# Fitting a helical minibinder to a response regulator receiver protein

This site on a cyanobacterial response regulator receiver protein poses a mixed chemical problem. Its helices expose greasy side chains, with polar groups and loops close by. A 63-residue minibinder has to cover the former while making up for any water it strips from the latter.

Target sequence: MLMLSCELSTLRVLVVDDHELTRLTLQLVFSCQENIQVVGLASNGEEAIEMVKRCHPDVIVLDLQMPVMDGWSASSQIKAISPNTQILAYSSVEDANFQGTKAMSSFDDVCKKDVPTSELIALVRRLGQRAGDDSVAG

Starting binder: NREAMKATRELIYAVGDLMQETMRILDKLEKEFGEEGKEVRKEVIKAFKIIAATIRYYFRLAQ

Structure prediction before any mutation:
Amino acid sequence: MLMLSCELSTLRVLVVDDHELTRLTLQLVFSCQENIQVVGLASNGEEAIEMVKRCHPDVIVLDLQMPVMDGWSASSQIKAISPNTQILAYSSVEDANFQGTKAMSSFDDVCKKDVPTSELIALVRRLGQRAGDDSVAG
Amino acid sequence: NREAMKATRELIYAVGDLMQETMRILDKLEKEFGEEGKEVRKEVIKAFKIIAATIRYYFRLAQ
């Protein structure tokens, strides 16, 4: 009998944002959720890639505009090295104005930064369920 | 108990939403006041670190 207790499995979340307050906020919000663990905080895309290699997160909350390496480039590279990792673009209103100029195909979903934190958590949990479900409907 | 856990979750969401609103305000202050706005941001972040640590401590006790 498998003693896995799948309902007790911890969803491993990586937070990537160049703003310290955003990283602090998301660390607080996720760390206080049952069965969610923040496994890392990265301030740019290069740090994010290194943390993916080390921690193998289930879900990444990924800012789009960052110094050193932006979220579009980071997302593409992360999918190449860890295809099953779910990537949630965490986008500002300003980021939305570019949607005709940047590819979004490497993101699994998008969340605007102006939505309530409860909605952000729900999206992260939904993506976490997709990671366990190999039958992804495109 | 469940009422305590519900209240704790509501507090965490409210603080998270407050921090997000505060970030928007800090962005405007930095754009408008430059270095002085950056100093305000630094002090506000320091305060939120204390708040976050306190909430995490009590959340661990409530488990």
């Amino acid at each position: 009998m498998l003693m896995l207790s799948c309902e007790l499995s911890t969803l491993r979340v990586l937070v990537v944002d160049d703003h310290e307050l955003t990283r602090l906020t998301l660390q607080l919000v996720f760390s206080c959720q049952e069965n969610i663990q923040v496994v890392g905080l990265a301030s740019n895309g290069e740090e994010a890639i290194e943390m993916v290699k080390r921690c193998h997160p289930d879900v990444i909350v990924l800012d789009l505009q960052m110094p050193v390496m932006d979220g579009w480039s980071a997302s593409s590279q992360i999918k190449a090295i860890s295809p099953n990792t779910q990537i949630l673009a965490y986008s500002s209103v300003e980021d939305a104005n570019f949607q005709g100029t940047k590819a979004m195909s490497s993101f699994d979903d998008v969340c605007k930064k102006d939505v309530p934190t409860s909605e952000l958590i729900a999206l992260v949990r939904r993506l976490g369920q997709r990671a366990g479900d190999d039958s992804v409907a495109g | 108990n469940r009422e305590a856990m519900k209240a704790t979750r509501e507090l965490i969401y409210a603080v998270g939403d407050l921090m997000q609103e505060t970030m928007r305000i800090l962005d405007k202050l930095e754009k408008e006041f430059g270095e002085e706005g950056k100093e305000v941001r630094k002090e506000v972040i320091k305060a939120f670190k204390i708040i976050a640590a306190t909430i995490r401590y009590y959340f661990r006790l409530a488990q």

All structures and binding effects here come from computation, not from measurement.

## 1. Y13K

Consider Y13K in the binder's first helix. Does it raise, lower or preserve predicted binding?

It lowers it. Y13 rests against target S118 and I121, whereas the lysine variant cannot be placed reliably. A flexible, charged chain is probably a poor replacement for the ring's broad surface.

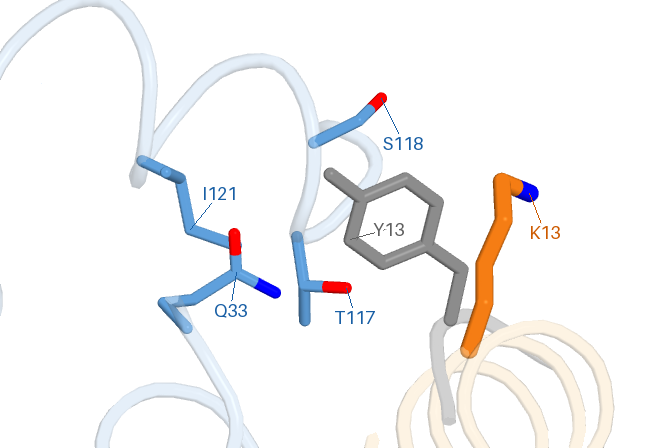
Y13K, with the old side chain in gray, the new one in orange and target Q33, T117, S118 and I121 in blue. Dashes in these pictures mark polar contacts in a single prediction; a bond that most other predictions lack is treated as absent in the text.

## 2. L26R

Can you tell whether L26R damages the modelled interface?

Yes, predicted binding suffers. The binder's L26, in the first helix, only grazes target L21, and the arginine variant yields no dependable bound structure. So slight a contact leaves the loss unexplained.

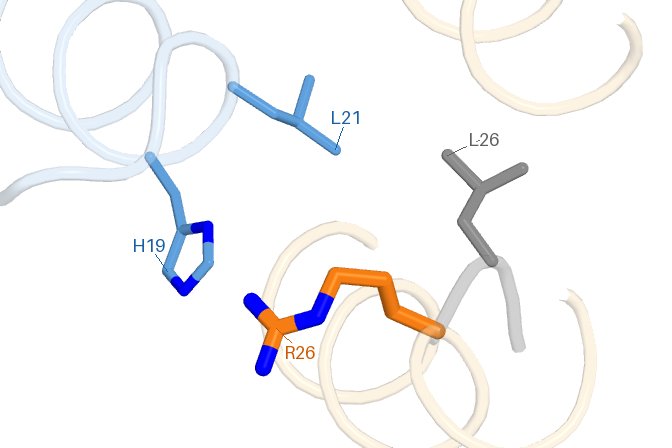
L26R beside target H19 and L21.

## 3. F48M

Does F48M, in the binder's second helix, reduce predicted affinity?

No, it leaves it about as is. Both side chains lie against target L21, and binder A52 adds a contact with target L24. Methionine seems to supply comparable nonpolar surface. The starting binder remains the best design so far.

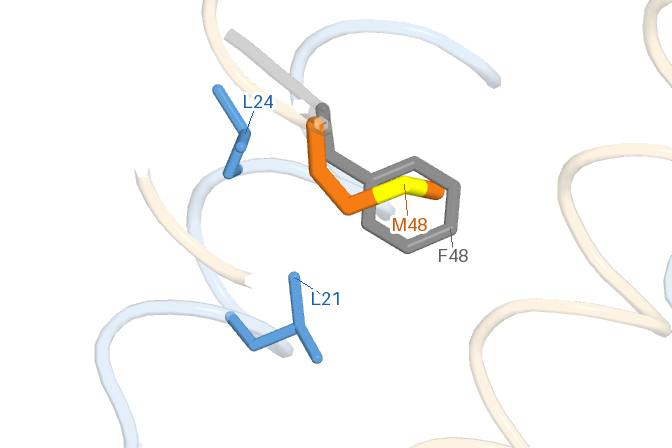
F48M beside target L21 and L24.

## 4. F59Y

Relative to the best design so far, is the F59Y variant predicted to bind more tightly or more loosely?

Far more tightly, and F59Y is carried forward. Either ring, on the second helix, sits against target C32, so the contacts do not explain the gain. The added hydroxyl may suit the neighboring polar loop.

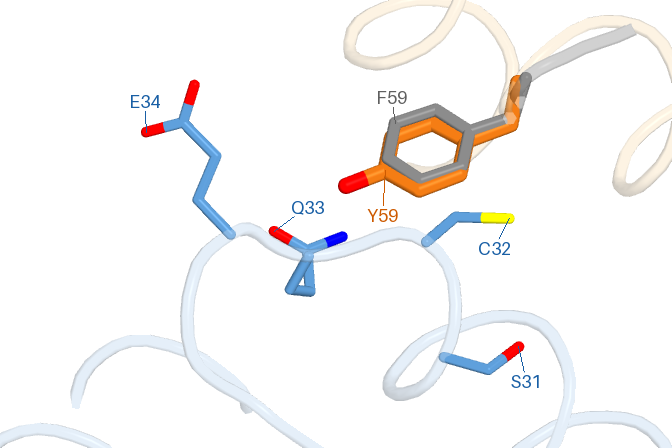
F59Y with target S31, C32, Q33 and E34.

## 5. F48Y

Suppose you are deciding whether to order the F48Y variant. Should you expect better or worse binding?

Much worse. F48 in the best design so far touches target L21, L24, T25 and L28. Tyrosine keeps only L21 and L24, and binder M23 loses target T22. Since methionine is tolerated, the likely cost is fitting a hydroxyl among leucines.

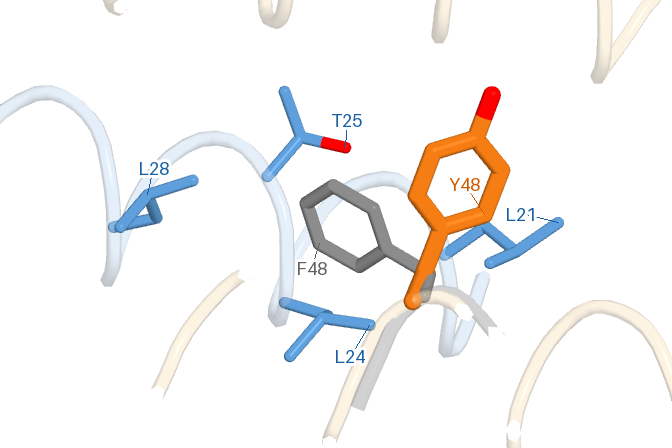
F48Y among target L21, L24, T25 and L28.

## 6. A52W

The A52W variant and the best design so far are predicted to bind about equally. True or false?

False; predicted binding is far worse. A52, on the second helix, meets target L28, and with tryptophan no trustworthy arrangement emerges. The bulky ring probably has no room there.

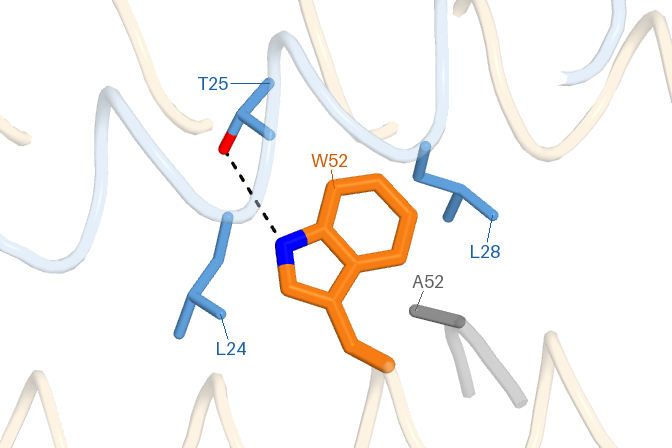
A52W with target L24, T25 and L28.

## 7. Y13G

Consider Y13G. Does computed binding rise, fall or hold?

It falls sharply. Glycine makes a backbone hydrogen bond to target T117 but gives up the packing on target S118 and I121. Binder I12, D17 and F48 also lose contacts. As with lysine, the missing ring is a plausible cause, and glycine may also loosen the helix.

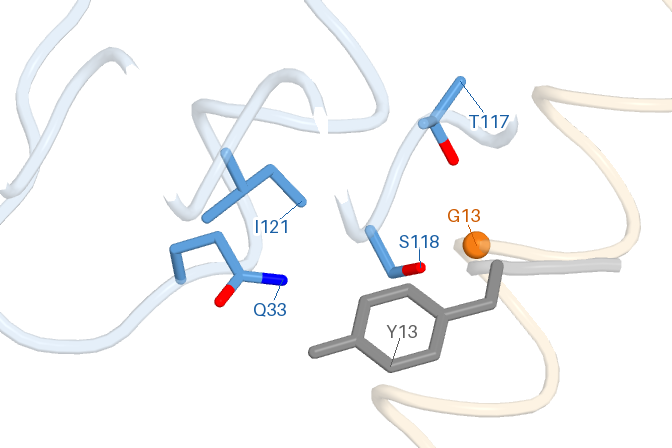
Y13G with target Q33, T117, S118 and I121.

## 8. G16F

Would you expect G16F to damage the interface?

Yes, predicted binding suffers badly. G16, in the first helix, just brushes target T25, V29 and T117. Phenylalanine presses on these and on target T22, L26 and Y90, but the binder shifts, parting its Y13 from target S118 and its M23 from target L21. Despite its new contacts, the ring appears to act as a wedge.

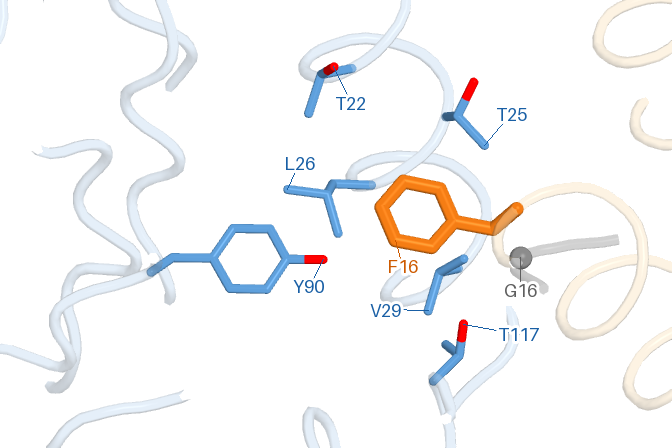
G16F among target T22, T25, L26, V29, Y90 and T117.

## 9. M23N

Does M23N reduce the binder's computed affinity?

No, it raises it, and M23N joins F59Y. Methionine at this first-helix position leans on target L21 and T22. Asparagine keeps the L21 contact and hydrogen-bonds to that threonine, which plausibly explains the gain. Nearby packing also changes: binder M19 and A52 pick up target L24 as binder F48 releases it.

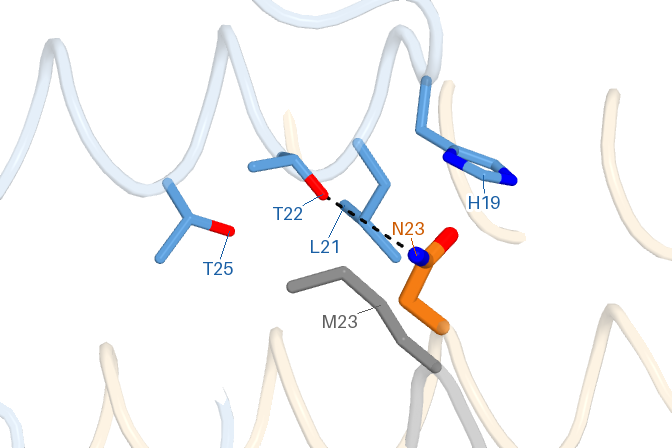
M23N with target H19, L21, T22 and T25.

## 10. I45H

Is the I45H variant modelled as a tighter or a looser binder than the best design so far?

Much looser. I45, in the second helix, covers target E20 and L21, while histidine reaches only E20. Binder K49 also loses its salt bridge to target E20, although binder D27 gains a hydrogen bond to target H19. A polar ring apparently suits this leucine contact poorly.

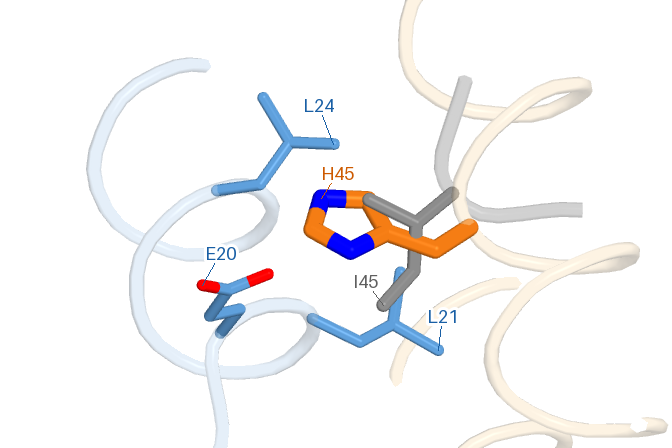
I45H with target E20, L21 and L24.

## 11. I12A

Before ordering the I12A variant, would you predict better or worse binding?

Better; computed binding improves, and I12A is kept. Isoleucine at this first-helix position contacts target V29 and C32, while alanine contacts L28 and C32. Binder R9 now meets target Q33, and binder Y13 gains hydrogen bonds to target Q33 and T117, though the backbone of binder D17 loses its bond to T117. The smaller side chain may let the helix settle more favorably.

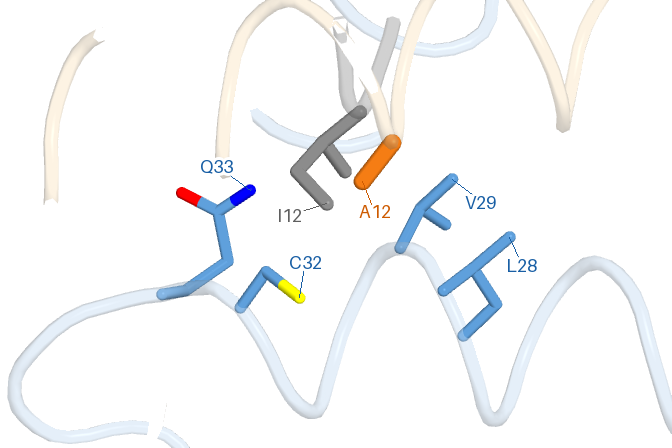
I12A with target L28, V29, C32 and Q33.

## 12. D17T

D17T leaves predicted binding about equal to that of the best design so far. True or false?

False; the variant is predicted to bind worse. D17, on the first helix, hydrogen-bonds to both the backbone and side chain of target T117. Threonine makes no lasting contact, and binder Y13 loses its hold on T117 too. Its hydroxyl seems unable to stand in for the carboxylate.

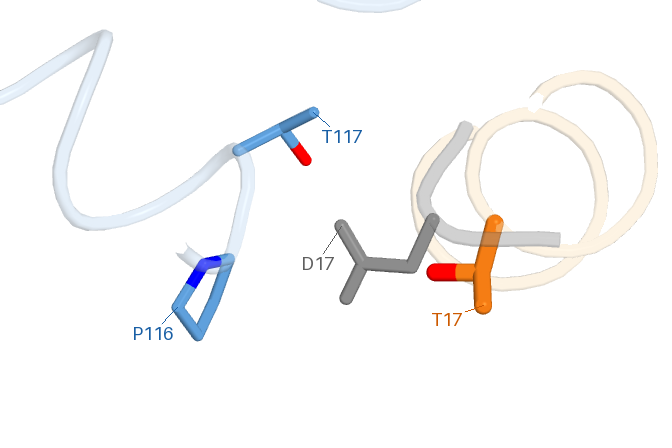
D17T beside target P116 and T117.

## 13. G16A

Consider G16A. Does it raise, lower or preserve modelled binding?

It lowers it. Like glycine, alanine skims target T25, L28 and V29, but it misses T117, and binder R9 and Y13 lose contacts. Together with G16F, this suggests that the helix passes too close to the target to fit even a methyl group comfortably.

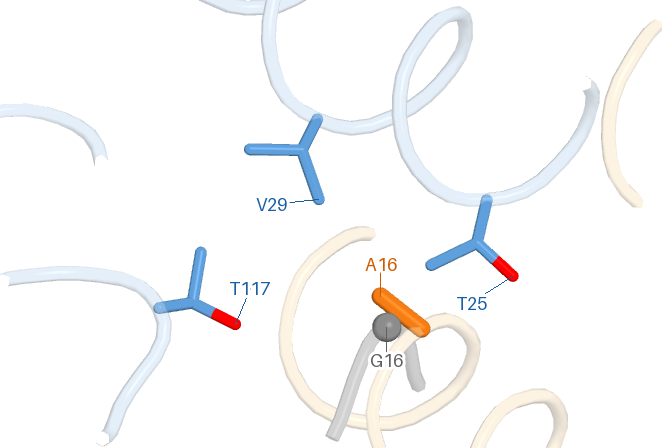
G16A with target T25, V29 and T117.

## 14. D17E

Can you say whether D17E harms the computed interface?

Yes, binding is expected to suffer. Glutamate keeps the hydrogen bond to the backbone of target T117 but loses the bond to its side chain, and binder Y13 slips off T117. The charge is unchanged, so the extra length probably spoils the geometry.

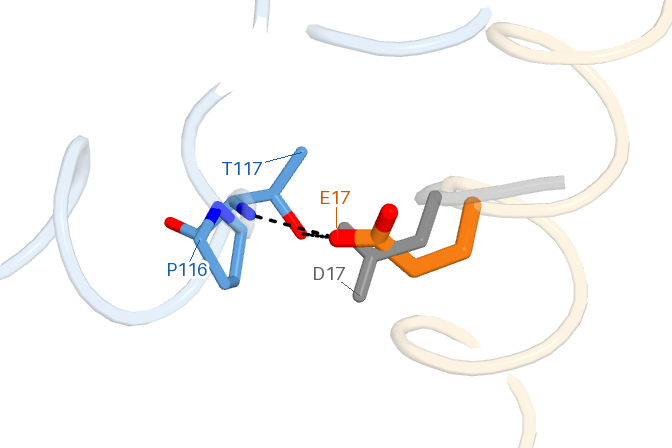
D17E beside target P116 and T117.

## 15. D17V

Does D17V reduce predicted affinity?

Yes, it reduces it. Valine's side chain cannot hydrogen-bond to target T117 and finds no stable partner, while binder Q20 loses its bond to target Y90. Alongside threonine and glutamate, this suggests that both aspartate's chemistry and its reach matter.

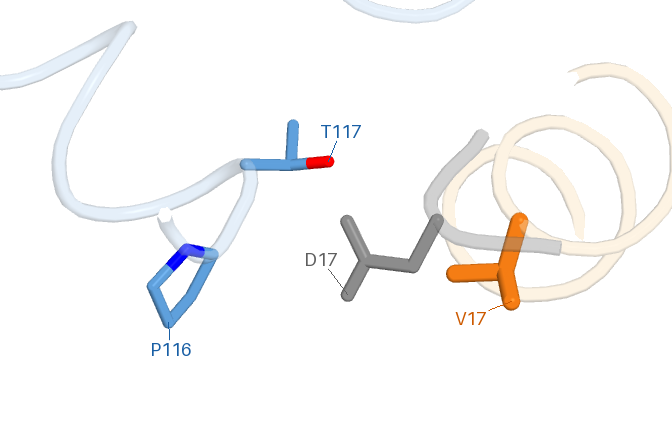
D17V beside target P116 and T117.

## 16. I45L

Against the best design so far, is the I45L variant predicted to be tighter or looser?

Neither; computed affinity is about the same, so I45 stays. Leucine covers target E20 and L21 just as isoleucine does. Given the histidine result, nonpolar character seems more important here than where the chain branches.

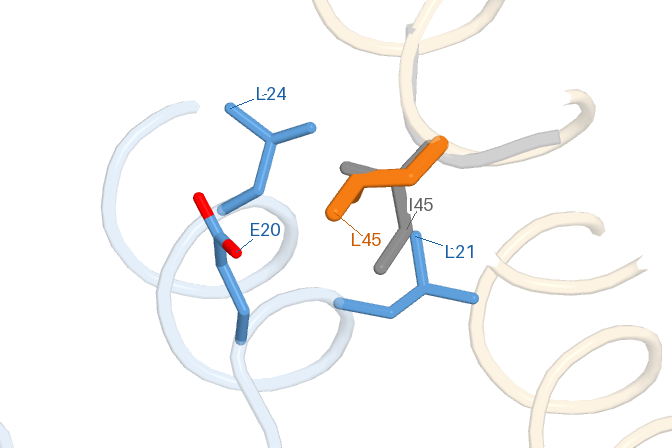
I45L with target E20, L21 and L24.

## 17. R24Y

If you ordered the R24Y variant, would you expect better or worse binding?

Neither; the prediction is about the same, and R24 stays. This first-helix arginine hydrogen-bonds to the backbone of target K113 and touches target D114, while tyrosine holds no persistent contact. Those interactions may add little, perhaps because water competes for them.

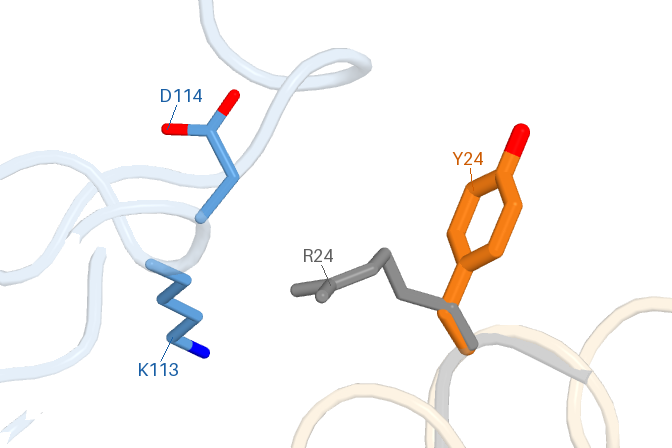
R24Y beside target K113 and D114.

## What this target wants from a binder

The best design overall is I12A+M23N+F59Y, predicted to bind far better than the starting binder, with a confidently modelled interface.

Its sequence: NREAMKATRELAYAVGDLMQETNRILDKLEKEFGEEGKEVRKEVIKAFKIIAATIRYYYRLAQ

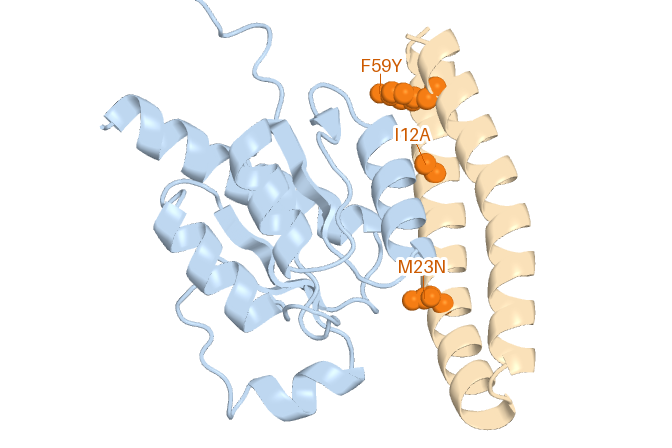
The final complex, with the target pale blue, the binder pale orange and the side chains of I12A+M23N+F59Y as orange spheres.

On the binder's first helix, the predictions favor small residues facing the target helix: alanine at 12 and glycine at 16. They also favor tyrosine at 13 against target S118 and I121, aspartate at 17 for target T117, and asparagine at 23 for target T22. Position 24 accepts arginine or tyrosine.

On the second helix, they favor nonpolar side chains over the target's leucines: isoleucine or leucine at 45, phenylalanine or methionine at 48, and alanine at 52. Tyrosine is strongly preferred to phenylalanine at 59, where in the final model it touches target C32 and Q33 and hydrogen-bonds to the backbone of target E34.

The predictions argue against added bulk at binder positions 16 and 52, polar rings at 45 and 48, arginine at 26, removing the ring at 13, and replacing the aspartate at 17, even with glutamate.